The target is a DUF488 domain-containing protein from Ferrimicrobium sp.

Target sequence: MTESADELTIAANLSVQRVYAASSLRPGYRVLVDRLWPRGISKETSSWDCWEKELAPSTPLRRWYHHDPERFDTFREQYQRELLLPERQTALNDLAAHAGSQRALILLTATRDLARSAALVLAYTLAPLVSSEQDERG

Starting minibinder: SDEETVRAMGMAHDDAMLDILDQPTLEAKLRGLTRAERRLKRMIRNSGGDTPSIVQLLRKDLQSVQFHMGEVRKAIRAAQ

Co-folded model of the target and the binder:
């Protein structure tokens, strides 16, 4: 089983993890994808290589969503549309380039419910880009 | 319940932080963060009747505000 409360595997080299996971994380390029810095984590104790806050959902969309399960499908569609904007596409391609045959891309979020998180939607958007950046080896 | 209260307070704090961080200038962001810091410090001082989980949330919210203040101050210096 590749899923847990603290991790979802999207592809061989792409996963989503909670920043508060207790266990050691596998090697990879770790990116915090929340707009806000996670509570209770200092910069010195953080486990990520980069904070890509500009890819987070717009504030109006996040406020409308408020993690309401009944709104997730609409939130996903709207956030995916935001990610199609040219500025976001440039950042997505730059981020996807860190996923390679020797390094997984690991998206980190403080969101409790990974299955309904912005990070998961972002990972689904990255998945085809990560696949096209790698050859069949890996 | 206390869990529901802590969650609601955390969501309200996050919404307020997003509004502050969306302000158009670094100076406006810093003013909003400064007001939020003062408010949280007052709430912590006045929290003698609150449960430990509420006090802990307030302290973590204060740390978050202070972290963001540091980041905005660095950006202001880098723009000089």

All structures, and all verdicts on whether an edit strengthened, weakened or preserved binding, were computed rather than measured.

## Step 1: D19→G and F67→S

Together, D19→G in binder helix 1 and F67→S in helix 3 were predicted to diminish binding sharply. D19 had formed a salt bridge with target R63, and F67 had rested against target W37, K43 and W51. The variant could not be placed reliably on the target. Both edits removed contacting atoms, and glycine can destabilize a helix, so either could have been responsible. The starting design was retained.

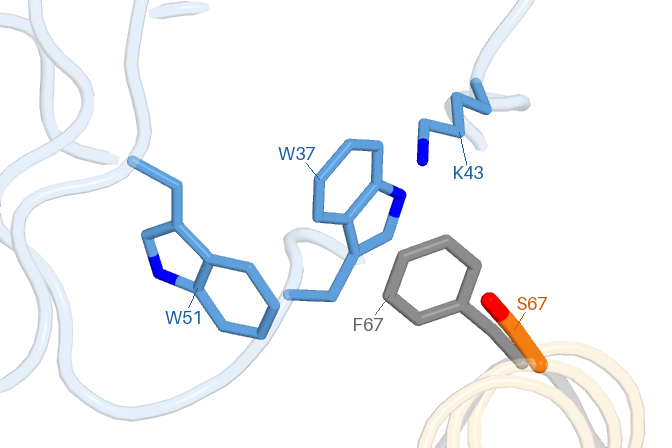
F67→S overlaid on the earlier pose near target W37, K43 and W51, with the old side chain gray, the new one orange and target residues blue. The close-ups each come from a single predicted structure, whose polar contacts are dashed; the text goes by what most predictions agree on, which may be fewer bonds.

## Step 2: F67→T

The single edit F67→T was predicted to boost binding. Threonine kept the contacts with target W37 and K43 but gave up W51. Meanwhile, binder K60 reached target G40, and binder S64 gained a hydrogen bond to the backbone of target W37. The smaller side chain may have let helix 3 settle closer to this loop. This became the best design so far.

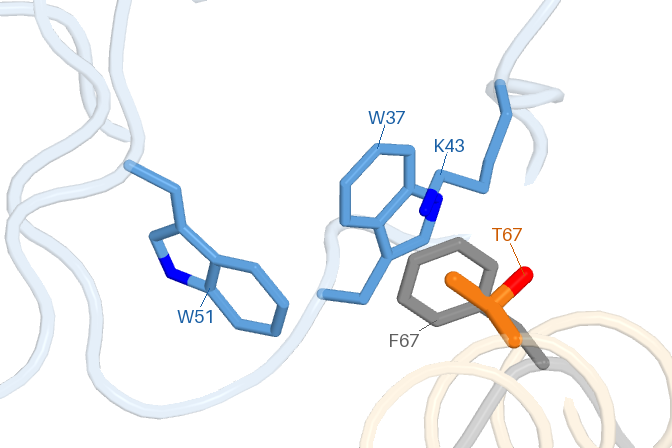
F67→T beside target W37, K43 and W51.

## Step 3: D19→S

With D19→S, the design was expected to be a much weaker binder, and the edit was dropped. No dependable binding arrangement emerged. Serine is short and neutral, so it cannot replace aspartate's salt bridge to target R63, which suggests that this charge pair helped anchor helix 1.

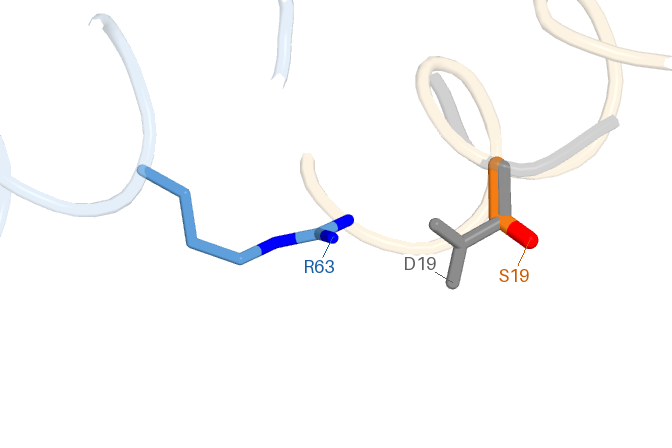
D19→S overlaid on the earlier pose, with target R63.

## Step 4: L57→R and S64→N

The helix 3 edits L57→R and S64→N were predicted to diminish binding greatly, and neither was kept. L57 had lain against target R39, while S64 had hydrogen-bonded to the backbone of target W37. The variant's placement was uncertain. Arginine may have repelled R39, or asparagine may have been too long for serine's bond.

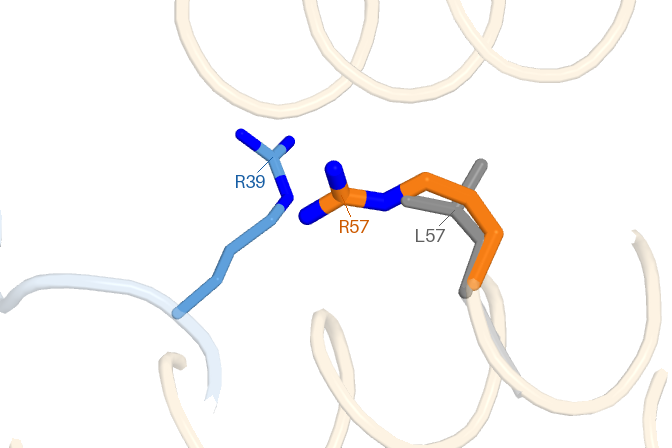
L57→R overlaid on the earlier pose, with target R39.

## Step 5: M11→G and H68→Y

Combining M11→G in helix 1 with H68→Y in helix 3 was expected to give a far weaker binder. Glycine lost methionine's contact with target H66. Tyrosine, like histidine, touched target L36, W37 and W51 and hydrogen-bonded to the W37 backbone. Elsewhere, binder M17, S64 and T67 lost their respective contacts with target L36, W37 and K43. This step could not separate the two edits, and both were discarded.

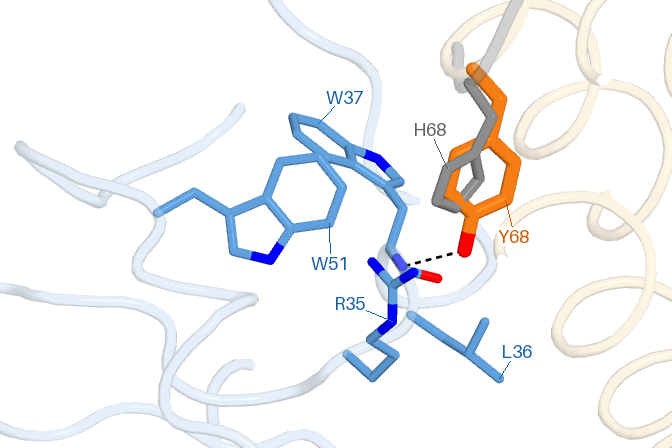
H68→Y among target R35, L36, W37 and W51.

## Step 6: D61→K and T67→F

D61→K and T67→F, both in helix 3, were predicted to diminish binding severely and were not adopted. D61 had formed a salt bridge with target R39, and T67 had touched target W37 and K43. The new complex could not be modelled with confidence. Restoring phenylalanine undid step 2, while lysine probably added repulsion from R39.

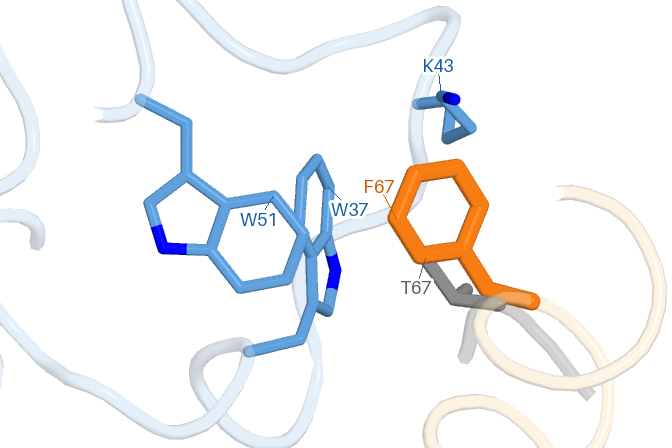
T67→F overlaid on the earlier pose, with target W37, K43 and W51.

## Step 7: E71→L

The variant carrying E71→L in helix 3 was expected to be a weaker binder. Glutamate had paired with the charge of target K43 and touched W51. Leucine contacted both, as well as target W37, but could form no salt bridge. The added nonpolar contact apparently did not repay that loss, and E71 stayed.

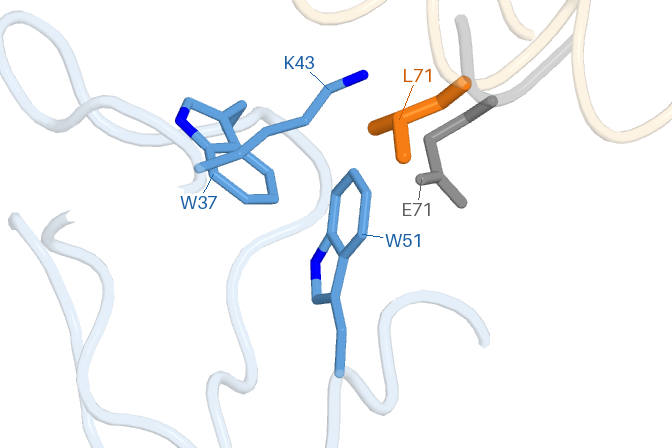
E71→L beside target W37, K43 and W51.

## Step 8: L21→P

In helix 1, L21→P was predicted to diminish binding sharply and was set aside. The backbone of L21 had hydrogen-bonded to target R35, and the variant had no reliable bound position. Proline lacks the amide hydrogen that helices depend on, so it may have distorted the backbone presented to R35.

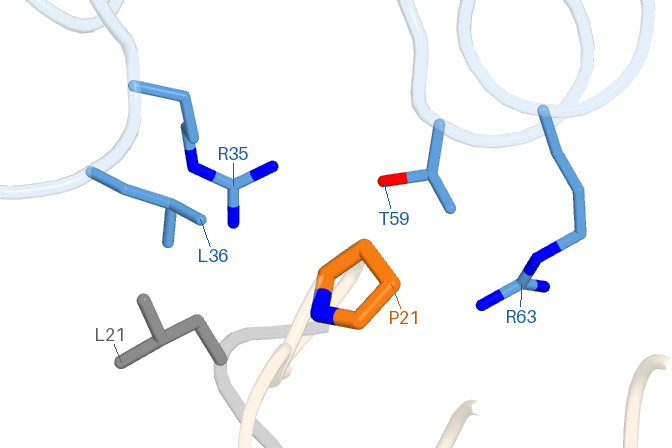
L21→P overlaid on the earlier pose, with target R35, L36, T59 and R63.

## Step 9: L18→I and H68→L

L18→I in helix 1, made alongside H68→L, was expected to yield a much weaker binder. Isoleucine kept target L36, T59 and R62 but lost R35. L68 touched only target W51, giving up L36 and W37, including a hydrogen bond that its side chain cannot make. The contacts of binder M17, S64 and T67 lost in step 5 disappeared again. Both helices seemed to loosen their hold, and neither edit was kept.

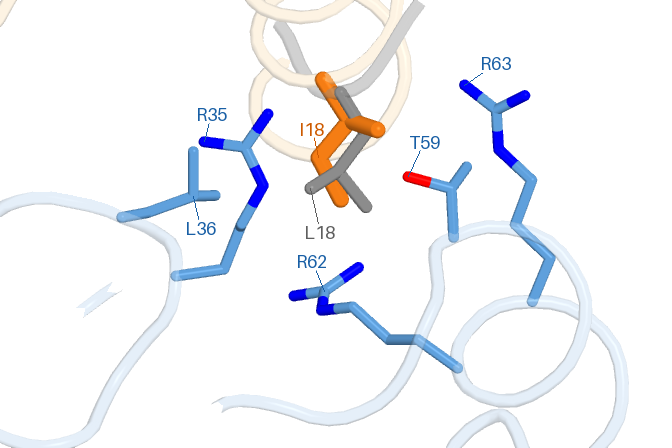
L18→I among target R35, L36, T59, R62 and R63.

## Step 10: H68→Y

On its own, H68→Y was predicted to diminish binding greatly. Tyrosine again preserved histidine's contacts, yet binder M17 left target L36 and binder S64 lost its bond to target W37. The larger ring may have wedged the surfaces apart, keeping its own partners at the expense of other residues. H68 remained.

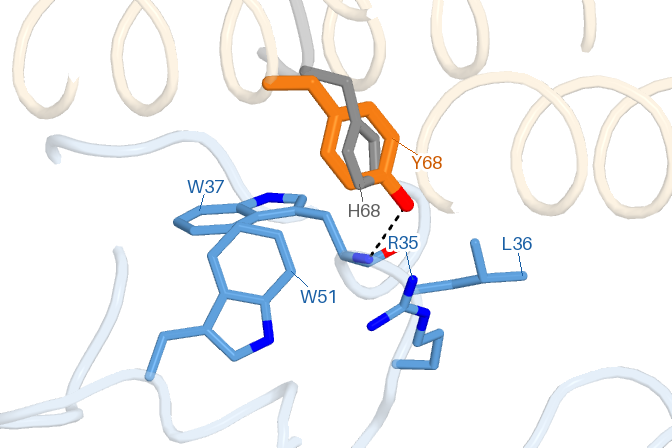
H68→Y beside target R35, L36, W37 and W51.

## Step 11: L18→W

With L18→W, the design was expected to be a stronger binder. Tryptophan retained leucine's contacts with target R35, L36, T59 and R62 and extended to P57. Binder D15 also gained a salt bridge to target R62. The broad ring plausibly covered more of this patch, where proline, leucine and the arginine stems offer nonpolar surface. W18 joined T67 in the best design so far.

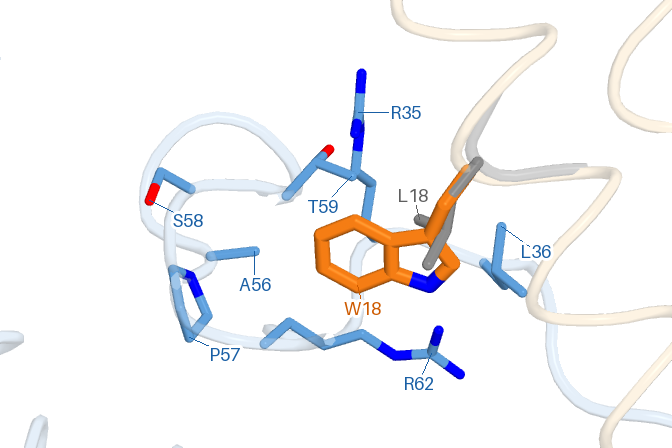
L18→W among target R35, L36, P57, T59 and R62.

## Step 12: M11→E

M11→E was predicted to leave binding essentially unchanged. Methionine had leaned on target H66, whereas glutamate only grazed target R62. The H66 contact therefore seemed to contribute little, although a negative charge near arginine might have offset its loss. M11 was retained.

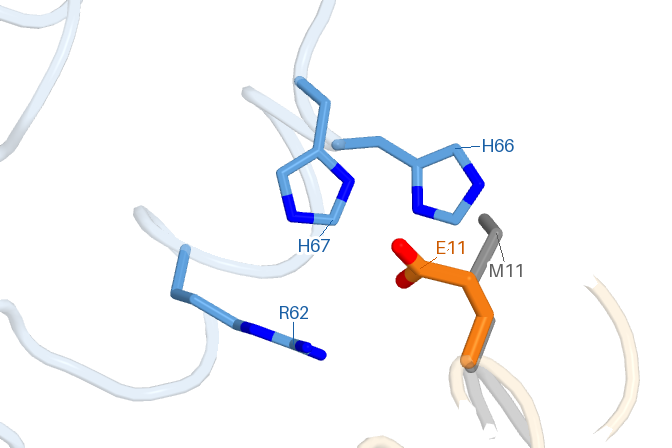
M11→E near target R62, H66 and H67.

## Step 13: L21→E and D61→E

The pair L21→E and D61→E was expected to produce a far weaker binder and was not carried forward. The old residues had supplied a backbone hydrogen bond to target R35 and a salt bridge to target R39, respectively. Glutamate could in principle preserve both, and no trustworthy arrangement was found for the variant, so the contacts did not explain this result.

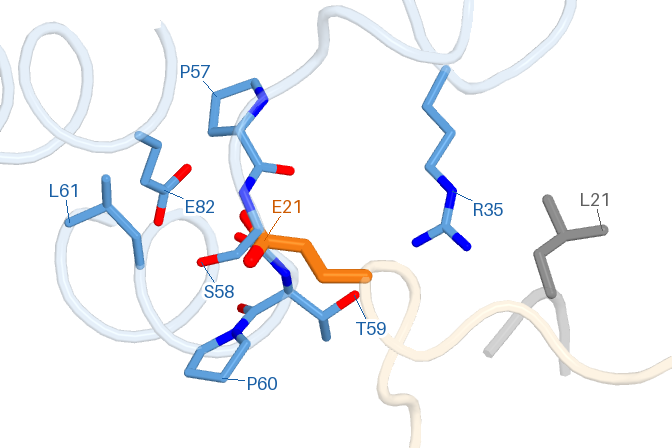
L21→E overlaid on the earlier pose, with target residues including R35, T59 and E82.

## Step 14: D22→W and K60→E

D22→W in helix 1 and K60→E in helix 3 were predicted to diminish binding steeply. D22 had made a salt bridge to target R35 and a hydrogen bond to T59. Tryptophan instead lay against target S58, T59 and P60, and binder L21 lost its bond to R35. E60 kept lysine's contacts with target R39 and G40. The lost polar bonds offered a likely explanation, but the charge reversal could also have mattered. Both edits were dropped.

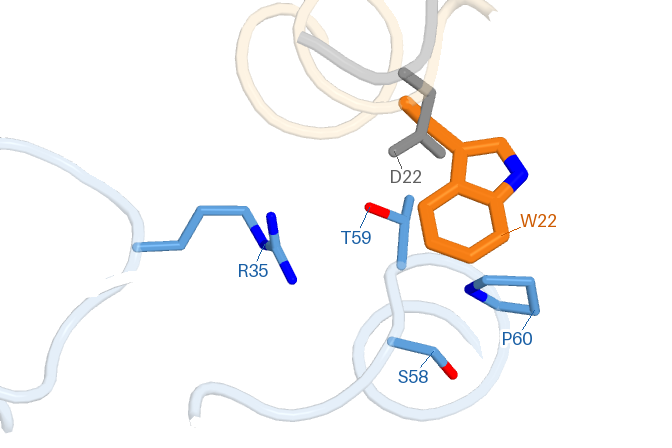
D22→W beside target R35, S58, T59 and P60.

## Step 15: W18→A

The W18→A variant was expected to be a much weaker binder, so W18 stayed. Tryptophan had spanned target R35, L36, P57, T59 and R62, and without it the binder's position became uncertain. Alanine's methyl group could hardly cover that surface. Together with step 11, this suggested that the site rewarded a large side chain.

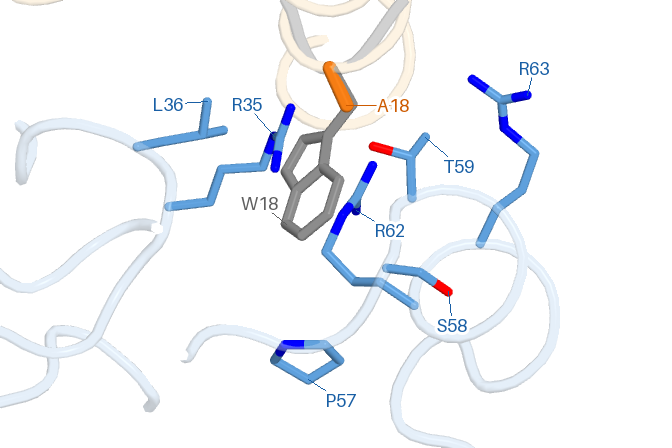
W18→A among target R35, L36, P57, T59 and R62.

## Step 16: A36→V and D61→S

A36→V in binder helix 2 and D61→S in helix 3 were together predicted to boost binding. Binder position 36 had no lasting target contact before or after. Serine replaced the salt bridge to target R39 with a hydrogen bond, so a charge at position 61 appeared dispensable. Serine may have fitted better, or valine may have steadied the binder's fold, but neither was tested alone. Both entered the best design so far.

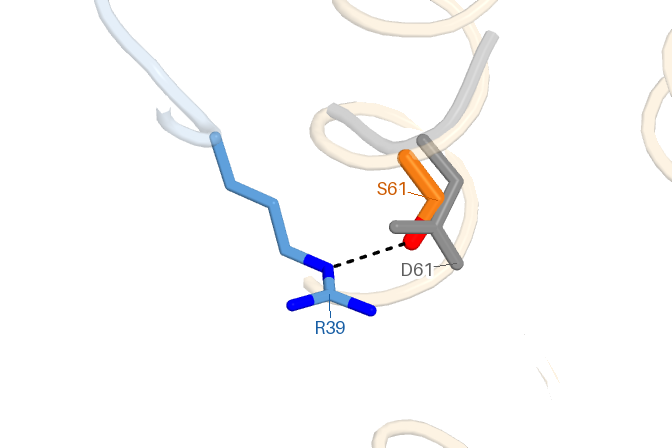
D61→S beside target R39.

## Step 17: D15→Y

In helix 1, D15→Y was predicted to diminish binding severely and was rejected. D15 had formed a salt bridge with target R62, and had touched target R63 and hydrogen-bonded to it through the backbone. No convincing complex emerged with tyrosine, which removed the negative charge and may have crowded these arginines.

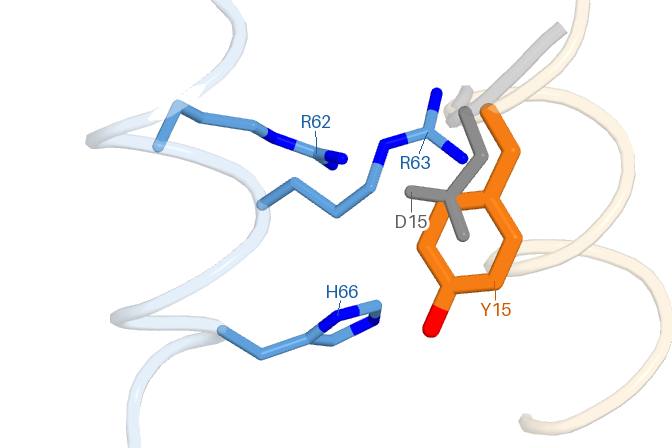
D15→Y overlaid on the earlier pose, with target R62, R63 and H66.

## What this target wants from a binder

The best design overall carried L18→W, A36→V, D61→S and F67→T, and was expected to be a far stronger binder than the starting design.

Final sequence: SDEETVRAMGMAHDDAMWDILDQPTLEAKLRGLTRVERRLKRMIRNSGGDTPSIVQLLRKSLQSVQTHMGEVRKAIRAAQ

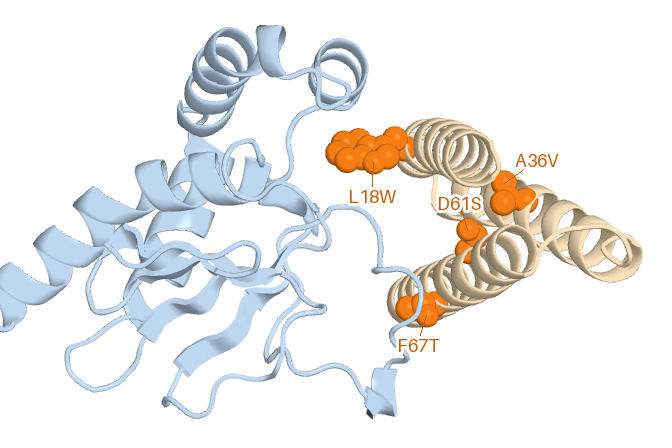
The final complex, with the target pale blue, the binder pale orange and side chains that differ from the start as orange spheres.

On binder helix 1, the predictions favored a large aromatic residue surrounded by acidic ones. W18 covered the patch around target L36 and P57, while binder D14, D15, D19 and D22 paired with target R39, R62, R63 and R35, respectively. Single edits supported keeping D15 and D19, whereas D22 was changed only in a pair and D14 was never varied. Binder position 11 tolerated glutamate.

On helix 3, the predictions favored compact polar side chains along the target loop from L36 to G40. Threonine was preferred to phenylalanine at binder position 67, and histidine to tyrosine at 68. Binder S61 and S64 supplied hydrogen bonds, though neither was tested in isolation, and an acid at 71 suited target K43.

The predictions argued against removing the acids at binder positions 15, 19 and 71, shrinking W18, putting proline at 21, or placing larger rings at 67 and 68. Positive charges facing target R39 also looked unfavorable, although that evidence came only from paired edits.